# A nanobody against a J domain protein, mutation by mutation

A methionine on one of the target's helices lies where all three of the nanobody's binding loops meet. Nonpolar leucines sit nearby, and arginines lend positive charge to the edges of the site. The target is a J domain-containing protein from Erythrobacteraceae, possibly just one domain of it. Nothing here is measured: all structures and effects on binding are model predictions.

Target: MGRWPWEPAMSTREQALFRARRLLGVEARASRAEIIAAHRRLVAMVHPDKGGTNSQVHEANSARDLLLAELPAGVE

Starting nanobody: QVQLVESGGGLVQAGGSLRLSCAASGRTESIQLLGWFRQAQGKEREFVATILLLLGVKYYTNSVKGRFTISRDDATNTVYLQMNSLKPEDTAIYYCAAPIRLRPGSPYDPELYDYWGQGTQVTVSS

Predicted structure:
């Protein structure tokens, strides 16, 4: 019996959350306010007026929405 | 916390190429942006290129556009600067840097970067 086979792989949802947190630069315990502020800072850099694209803005918005939906009720 | 280590510098003739690497280690999961700055003797540190890591948005100073390419290897925490058509005025110490968080002016202003590597010398001879 080897000890490696039961180390769990990250689920698709866990991978999406990890990517969204890294994209916005927030920790797993980030509050709603921190997520919103991090998103605003990122969009300010990637807005088409600053050299980004609408697709990149949409990706940033999707990361924000995912992280806000993951928050427990009442977390601020 | 985050350590940045540059490599790949050296002596090259004008028109030549070099590839710089920046390896990030430590608590890197919140790093959104990695960039390259350079400092020529007697001058202030100036912006060269930076990349938003996951979105892949790239920023370059005008004098290097079309000659330098910043990129990231998704399999490692390494960012590259491919420098082609090198000129003597590209001679400098090149630094890799990252901010703790984004702030207005983040890609361009060295004062907004918090983590810095030791630097790697690039010398372009004619």
């Amino acid at each position: 019996m080897g000890r490696w086979p039961w180390e769990p792989a990250m689920s698709t949802r866990e991978q999406a959350l990890f990517r969204a947190r890294r994209l916005l630069g927030v920790e797993a315990r980030a509050s709603r306010a921190e997520i919103i502020a991090a998103h605003r800072r990122l969009v300010a850099m990637v807005h088409p007026d600053k050299g980004g694209t609408n697709s990149q803005v949409h990706e940033a918005n999707s990361a924000r929405d995912l992280l806000l939906a993951e928050l427990p009720a009442g977390v601020e | 916390q985050v350590q940045l280590v540059e490599s790949g510098g050296g002596l090259v003739q004008a028109g030549g190429s070099l590839r710089l690497s920046c390896a990030a280690s430590g608590r890197t999961e919140s790093i959104q942006l990695l960039g390259w700055f350079r400092q020529a003797q007697g001058k202030e540190r100036e912006f060269v290129a930076t990349i938003l890591l996951l979105l892949g948005v790239k920023y370059y100073t005008n004098s290097v556009k079309g000659r330098f390419t910043i990129s990231r290897d998704d399999a490692t925490n390494t960012v590259y600067l491919q420098m082609n058509s090198l000129k003597p005025e590209d001679t400098a110490i090149y630094y890799c840097a990252a901010p703790i968080r984004l702030r207005p002016g983040s890609p361009y202003d060295p004062e907004l970067y918090d983590y810095w590597g030791q630097g790697t010398q690039v010398t372009v001879s004619s």

Numbering runs sequentially along each chain and follows no antibody scheme. At the start, the binder's Leu33 (CDR1), Leu52 and Tyr59 (CDR2), and Leu102 and Pro107 (CDR3) surround that methionine, target Met45. CDR1 and CDR2 also reach the target stretch from Arg22 to Gly25, while CDR3 lies against target Arg41. Every mutation is in the binder, and each variant is built on and compared with the best design so far.

## Arg103Lys

Arg103 in CDR3 has no lasting contact with the target. With lysine in its place, the variant comes out level in the prediction and is not kept. Lys103 also stays clear of the target, so exchanging one positive side chain for another probably changes little.

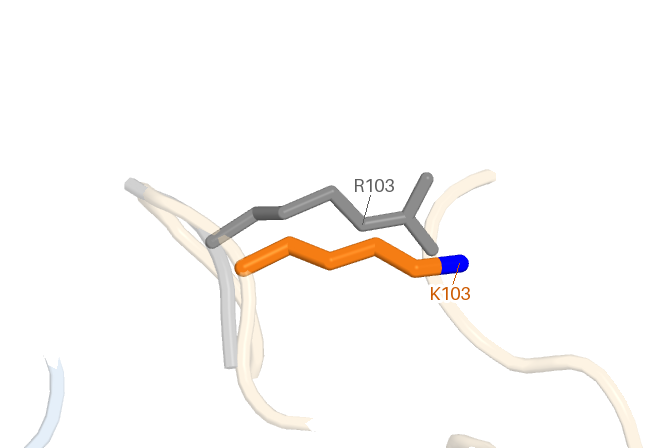
Arg103Lys, with no target residue near enough to draw; close-ups show the old side chain in gray, the new one in orange and target residues in blue. These views use one predicted model apiece and draw its polar contacts as dashes; some don't hold up in repeat predictions, and the text doesn't count them.

## Glu29Gln

Glu29 in CDR1 only grazes target Arg22. The prediction puts the glutamine variant about even, and glutamate stays. Gln29 makes the same marginal contact, which suggests that the negative charge was gaining little from the nearby arginine.

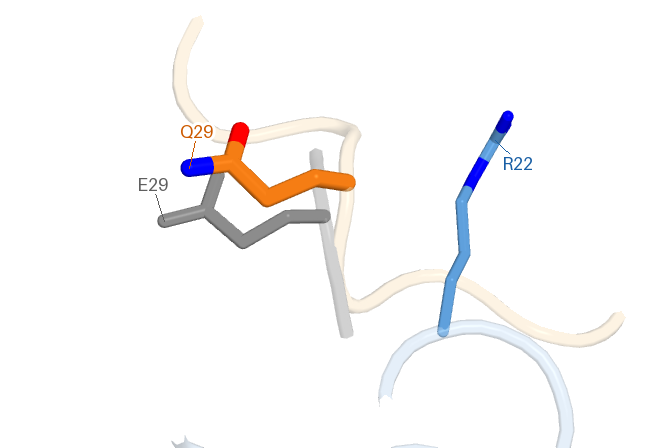
Glu29Gln beside target Arg22.

## Lys58Thr

Lys58 lies between two contacting residues of CDR2 but does not engage the target itself. Threonine comes out neither ahead nor behind in the prediction and is set aside. It finds no partner either, so length and charge appear to matter little here.

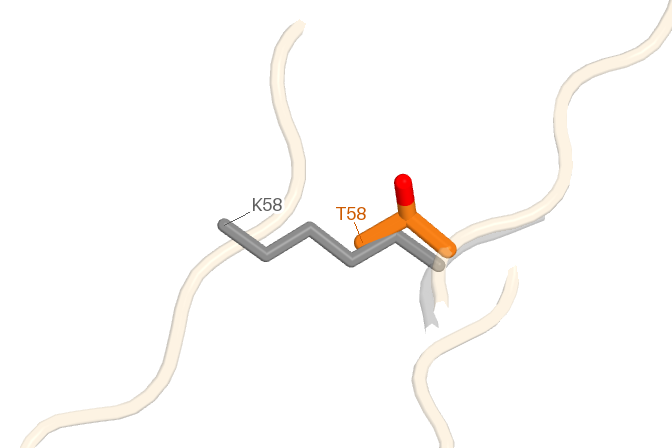
Lys58Thr, with no target residue close enough to show.

## Leu55Val

Leu55 in CDR2 rests against target Leu23, Leu42 and Glu59. Shortened to valine, it comes out far behind in the prediction, so leucine remains. The model can no longer place the nanobody reliably, leaving no new contacts to read. Valine is nonpolar too, but it branches close to the backbone and may lack the reach to cover the target's leucines.

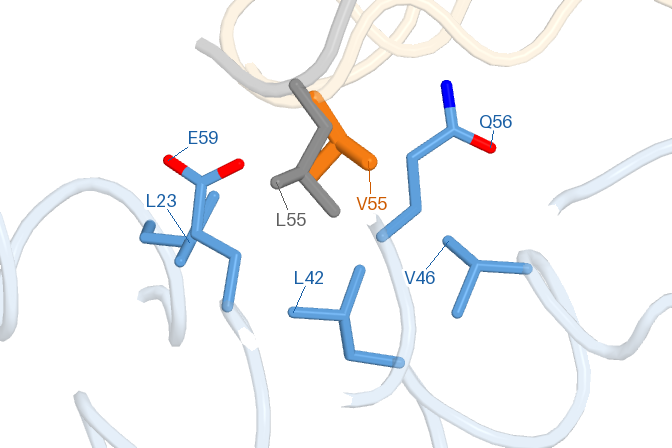
Leu55Val with target Leu23, Leu42, Val46, Gln56 and Glu59.

## Thr28Asp

Thr28 in CDR1 makes no consistent target contact. Aspartate leaves the prediction essentially unchanged and is not carried forward. Asp28 pairs with none of the target's arginines, and a complementary charge presumably needs a partner within reach to help.

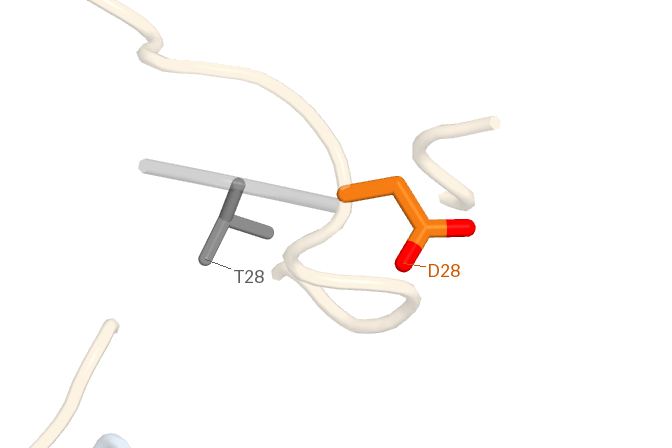
Thr28Asp, with the old binder overlaid on the new pose and no target residue in range.

## Tyr59Leu

Tyr59 in CDR2 leans on target Met45 and hydrogen-bonds to its backbone. In the prediction, the leucine variant comes out far behind and is dropped. It yields no dependable binding pose. Leucine offers neither a broad ring nor a side-chain hydrogen bond, and either loss could be responsible.

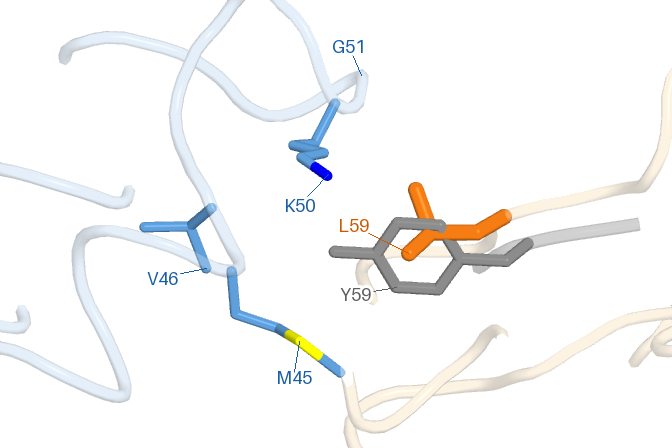
Tyr59Leu with target Met45, Val46, Lys50 and Gly51.

## Val57Asn

Val57 in CDR2 sits against target Gln56. Asparagine comes out ahead in the prediction, and this variant becomes the best design so far.

Asn57 hydrogen-bonds to Gln56. An amide can both donate and accept hydrogen bonds, so it plausibly suits a glutamine neighbor better than valine does. Elsewhere, binder Ser30 settles against target Gly25, while binder Leu55 loses touch with target Leu42 and Glu59.

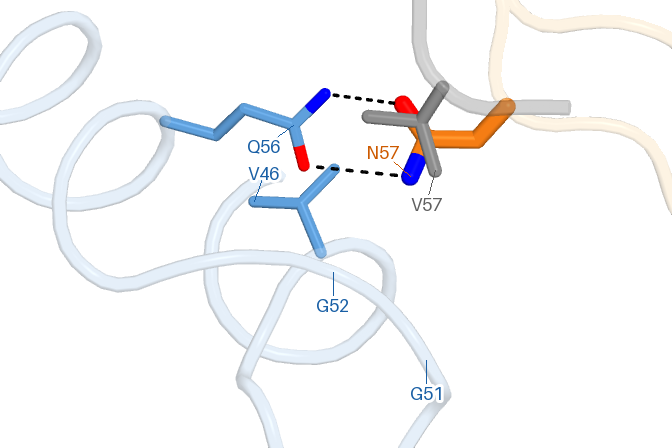
Val57Asn with target Val46, Gly51, Gly52 and Gln56.

## Leu52Tyr + Asn57Ser + Tyr59Trp

All three positions are in CDR2. Leu52 touches target Leu42 and Met45, Asn57 bonds to Gln56, and Tyr59 holds Met45 through its ring and a hydrogen bond. Together the mutations come out far behind in the prediction, and none is kept.

The pose shifts. Tyr52 retains leucine's contacts and bonds to the backbone of target Leu23, and Ser57 still bonds to Gln56. Trp59 covers target Met45 and Val46, but its hydrogen bond now goes to the Lys50 backbone. The binder gains backbone hydrogen bonds with target Arg19 and Arg22, and Leu55 regains target Leu42, while CDR1 loses some packing against Leu24 and Gly25. The larger rings may force a poorer fit despite the new bonds, though no single mutation can be blamed.

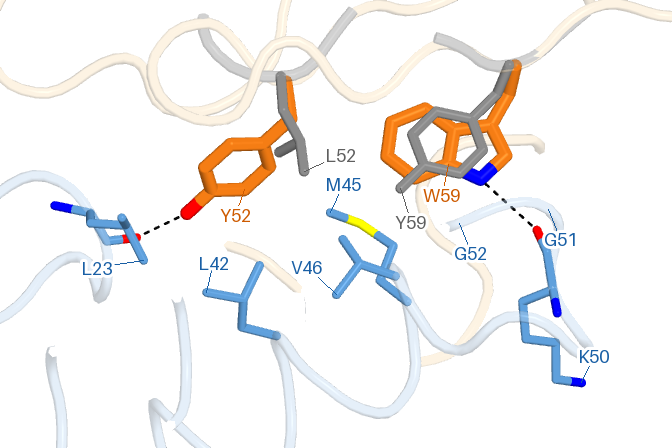
Tyr59Trp and Leu52Tyr, with the old binder overlaid on the new pose, near target Leu23, Leu42, Met45, Val46 and Lys50.

## Gln32Met

Gln32 in CDR1 hydrogen-bonds to the backbone of target Leu23 and Leu24 and lies against Leu24 and Gly25. The methionine variant comes out ahead in the prediction and takes over as the best design so far, with Asn57 retained.

Met32 gives up the hydrogen bonds, keeps the contact with Leu24 and Gly25, and reaches target Leu42. A flexible nonpolar chain may fit among these leucines well enough to outweigh the lost bonds. Contacts also rearrange nearby: binder Leu102 trades target Met45 for Ala37 and Ala38, binder Leu52 leaves Leu42, and binder Ser30 leaves Gly25.

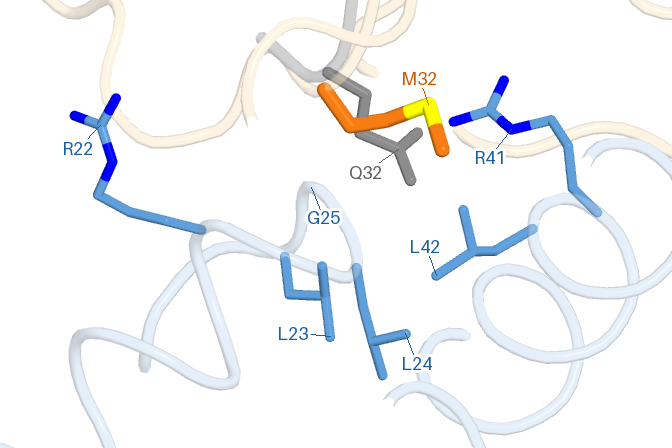
Gln32Met with target Arg22, Leu23, Leu24, Gly25, Arg41 and Leu42.

## Leu53Val + Pro99Ala + Pro104Asp

Leu53 in CDR2 and Pro104 in CDR3 have no regular target partners, while Pro99 in CDR3 touches target Arg41. This combination comes out ahead in the prediction, and all three mutations join Met32 and Asn57 in the best design so far.

Val53 and Ala99 stay off the target, but Asp104 forms salt bridges with target Arg40 and Arg41. Binder Glu29 gains a backbone hydrogen bond to target Arg22, and binder Leu102 bonds to Arg41 through its backbone and touches Leu42. Some packing is lost, including binder Met32 against target Leu42 and binder Leu52 against Met45. Charge pairing is an appealing explanation, but removing two prolines could also reshape CDR3, and the effects are not separated.

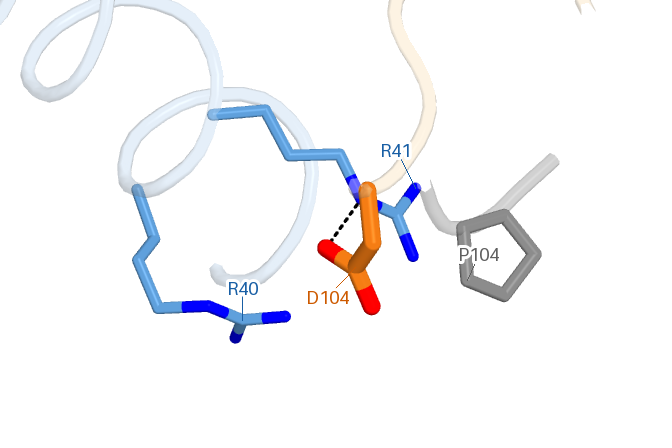
Pro104Asp near target Arg40 and Arg41, with the old binder overlaid on the new pose.

## Glu29Ser

Glu29 now engages target Arg22 through a backbone hydrogen bond. Serine comes out level in the prediction, so glutamate is retained. Ser29 makes the same bond. Along with the earlier glutamine variant, this suggests that the side chain here contributes little.

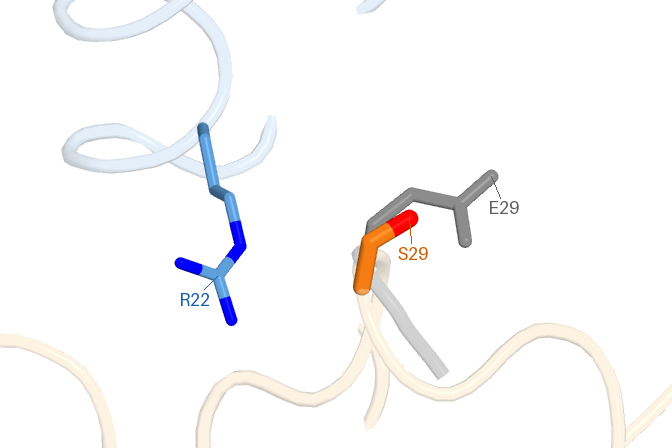
Glu29Ser next to target Arg22.

## Leu54Ile

Leu54 in CDR2 lies across target Arg19, Arg22 and Leu23. The prediction shows no clear difference with isoleucine, and leucine stays. Ile54 misses Arg19 but still meets Arg22 and Leu23. Either isomer can probably cover the leucine and the nonpolar stem of the arginine.

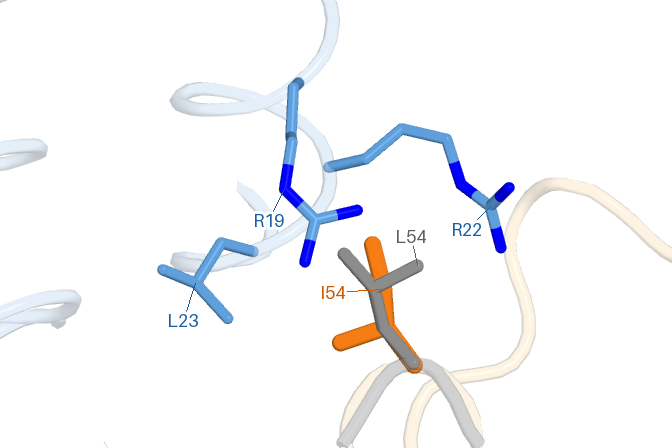
Leu54Ile with target Arg19, Arg22 and Leu23.

## Leu55Phe

In the best design so far, Leu55 touches target Leu23 and Gln56. Phenylalanine comes out about even in the prediction and is not adopted. Its ring keeps those neighbors and adds target Leu42, Val46 and Glu59, and binder Leu52 returns to Met45. The position seems to tolerate extra bulk better than the shortening to valine, but the contacts do not explain why broader coverage brings no gain.

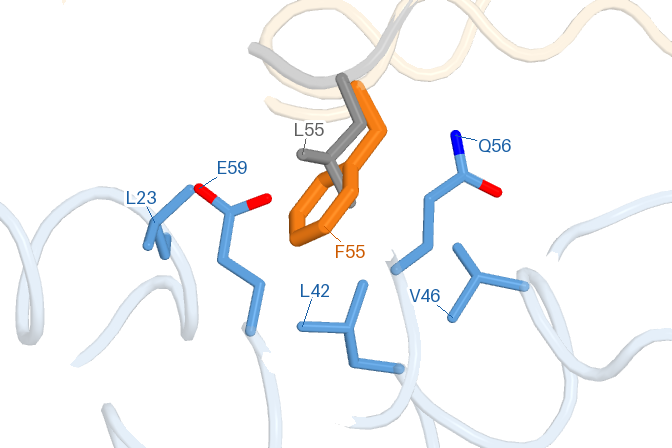
Leu55Phe with target Leu23, Leu42, Val46, Gln56 and Glu59.

## Tyr59Ser

Tyr59 still covers target Met45 and bonds to its backbone. With serine, the variant comes out behind in the prediction and is discarded.

Ser59 only brushes Met45, and the hydrogen bond is gone. Binder Asn57 picks up target Val46, while binder Leu55 loses Gln56. Serine has a hydroxyl but apparently cannot place it far enough out. Together with the leucine variant, this points to the value of tyrosine's ring and hydroxyl in combination.

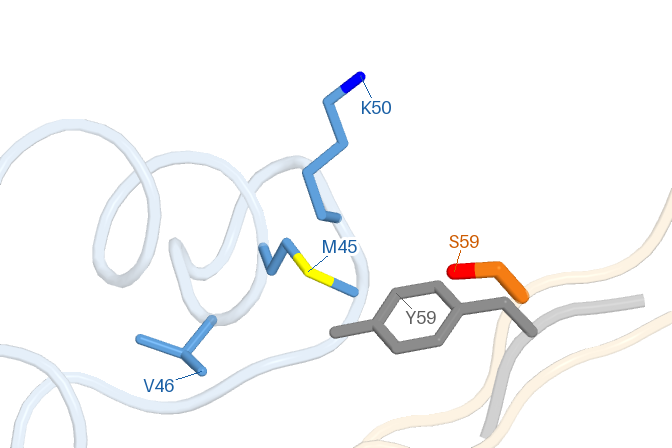
Tyr59Ser with target Met45, Val46 and Lys50.

## Ile100Lys

Ile100 in CDR3 has no persistent contact with the target. Lysine makes no real difference to the prediction and is left out. Lys100 just skims target Gly25, probably too lightly for its charge to count.

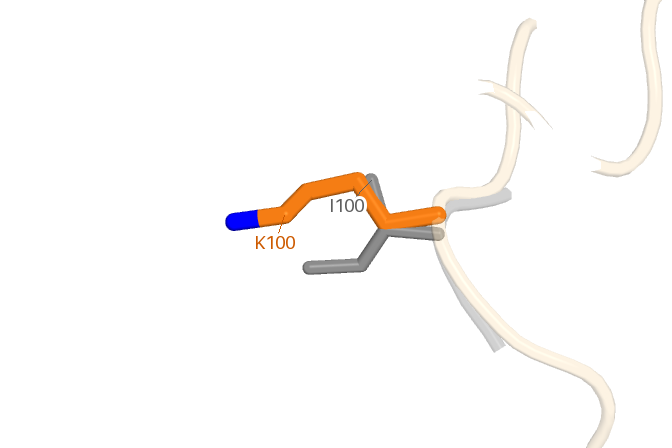
Ile100Lys, with no target residue near enough to appear.

## Leu102Ala

Leu102 in CDR3 nestles against target Arg41, Leu42 and Met45, and its backbone hydrogen-bonds to Arg41. Trimming it to alanine puts the variant far behind in the prediction, so leucine stays.

Ala102 keeps the bond to Arg41, touches target Ala38 and forms a backbone-to-backbone bond with Gly25, but it no longer covers Leu42 or Met45. Binder Arg101 gains a salt bridge to target Glu27 and binder Arg103 a backbone bond to Arg41, while Asp104 loses its bridge to Arg40. The added polar contacts seem unable to replace a leucine filling this nonpolar space.

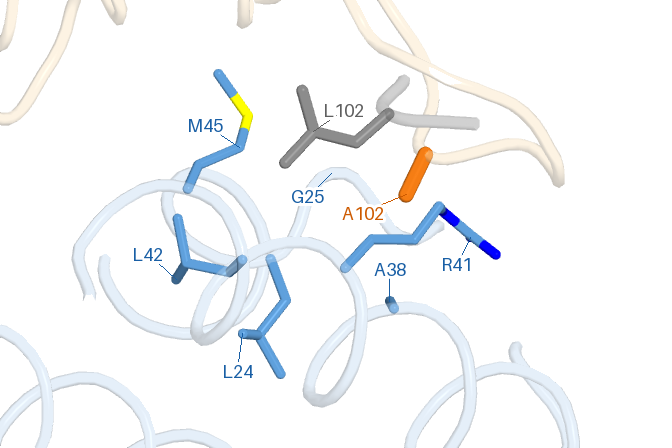
Leu102Ala with target Leu24, Gly25, Ala38, Arg41, Leu42 and Met45.

## Glu29Val + Leu54Asn + Asn57Leu

Glu29 in CDR1 has its backbone bond to target Arg22. In CDR2, Leu54 covers target Arg19, Arg22 and Leu23, and Asn57 bonds to Gln56. The prediction has this variant coming out far behind, and it is not kept.

Val29 preserves the backbone bond. Asn54 bonds to the Arg22 backbone but gives up leucine's packing, while Leu57 abandons the bond to Gln56 and lies against target Val46, Gly51 and Gly52. Since position 29 tolerates other substitutions, the polarity swaps at 54 and 57 are the likelier causes, though their shares are unknown.

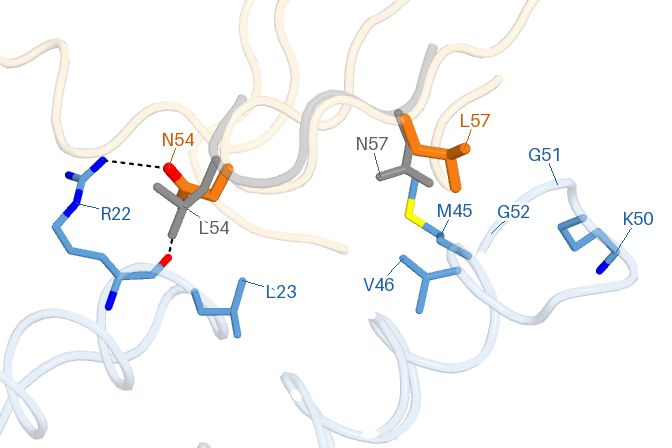
Asn57Leu and Leu54Asn with target Arg22, Leu23, Met45, Val46, Lys50, Gly51 and Gly52.

## Val53Leu + Leu55Asp + Ile100Gln

Val53 in CDR2 and Ile100 in CDR3 do not engage the target, whereas Leu55 in CDR2 meets target Leu23 and Gln56. The variant comes out far behind in the prediction and is dropped.

No trustworthy pose emerges. Asp55 is the main suspect, because it would put a short, charged side chain beside target Leu23 and near the negative Glu59. That fits the earlier sensitivity to valine, but the other two mutations cannot be ruled out.

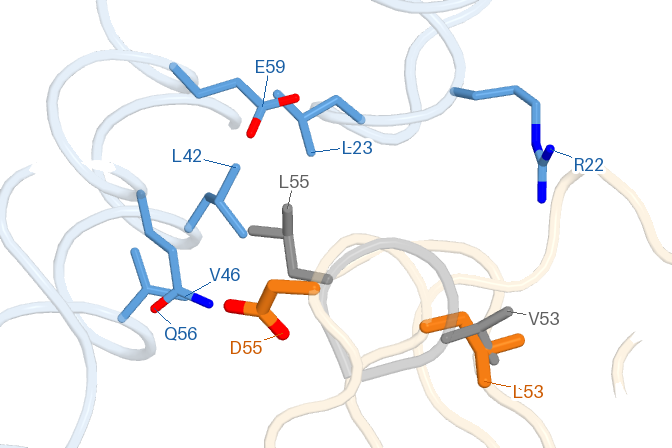
Leu55Asp and Val53Leu, with the variant overlaid on the earlier design's pose, near target Arg22, Leu23, Leu42, Val46, Gln56 and Glu59.

## Arg103Lys + Asp104Glu + Ser106Thr

In CDR3, Arg103 lightly touches target Arg41, Asp104 bridges to Arg40 and Arg41, and Ser106 grazes Met45. These conservative mutations come out behind in the prediction and are not carried forward.

Lys103 keeps the light contact, Glu104 keeps the salt bridges, and Thr106 drifts off Met45. The contacts offer no clear explanation. Arg103Lys alone was neutral in the starting design, so glutamate's extra length or threonine's branching may be at fault.

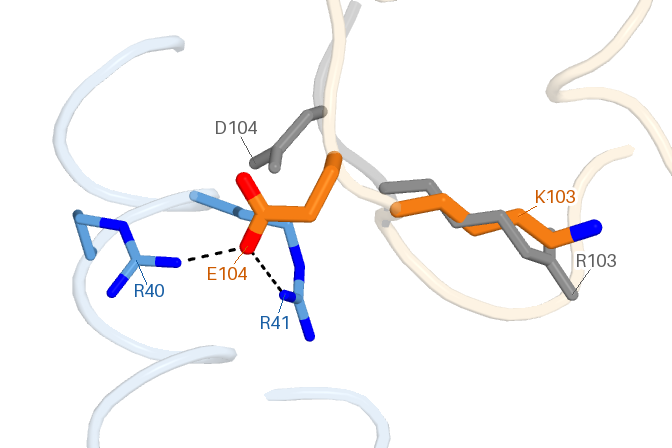
Asp104Glu and Arg103Lys with target Arg40 and Arg41.

## The resulting design and what the target favors

The best design overall carries Gln32Met + Leu53Val + Val57Asn + Pro99Ala + Pro104Asp. It comes out far ahead of the starting nanobody in the prediction, with a confidently modelled interface.

Final nanobody: QVQLVESGGGLVQAGGSLRLSCAASGRTESIMLLGWFRQAQGKEREFVATILVLLGNKYYTNSVKGRFTISRDDATNTVYLQMNSLKPEDTAIYYCAAAIRLRDGSPYDPELYDYWGQGTQVTVSS

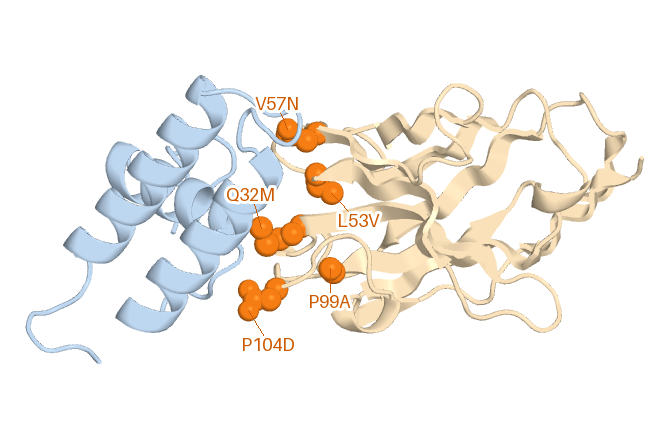
The whole final complex, with the target in pale blue, the binder in pale orange and side chains that differ from the start as orange spheres.

The predictions favor substantial side chains over the target's nonpolar patch of Leu23, Leu24, Leu42 and Met45. Binder positions 55, 59 and 102 have the clearest evidence of carrying the interface. Position 55 takes leucine or phenylalanine, position 59 favors tyrosine for covering Met45 and bonding to its backbone, and position 102 needs the bulk of leucine. Methionine is preferred to glutamine at 32, and leucine or isoleucine serves at 54. Binder Leu33, Leu52 and Pro107 complete the patch, although none is varied alone.

Around the edge, the predictions favor polar groups with a partner in reach: asparagine at 57 facing target Gln56 and, as part of a combined change, aspartate at 104 facing target Arg40 and Arg41. The single substitutions tried at 28, 29, 58, 100 and 103 make little difference.

The changes to avoid, as predicted, are shrinking the side chains at 55, 59 or 102 and, less certainly, making 54 or 55 polar or enlarging 52 and 59 together. Extra hydrogen bonds do not appear to compensate when the nonpolar center fits less well.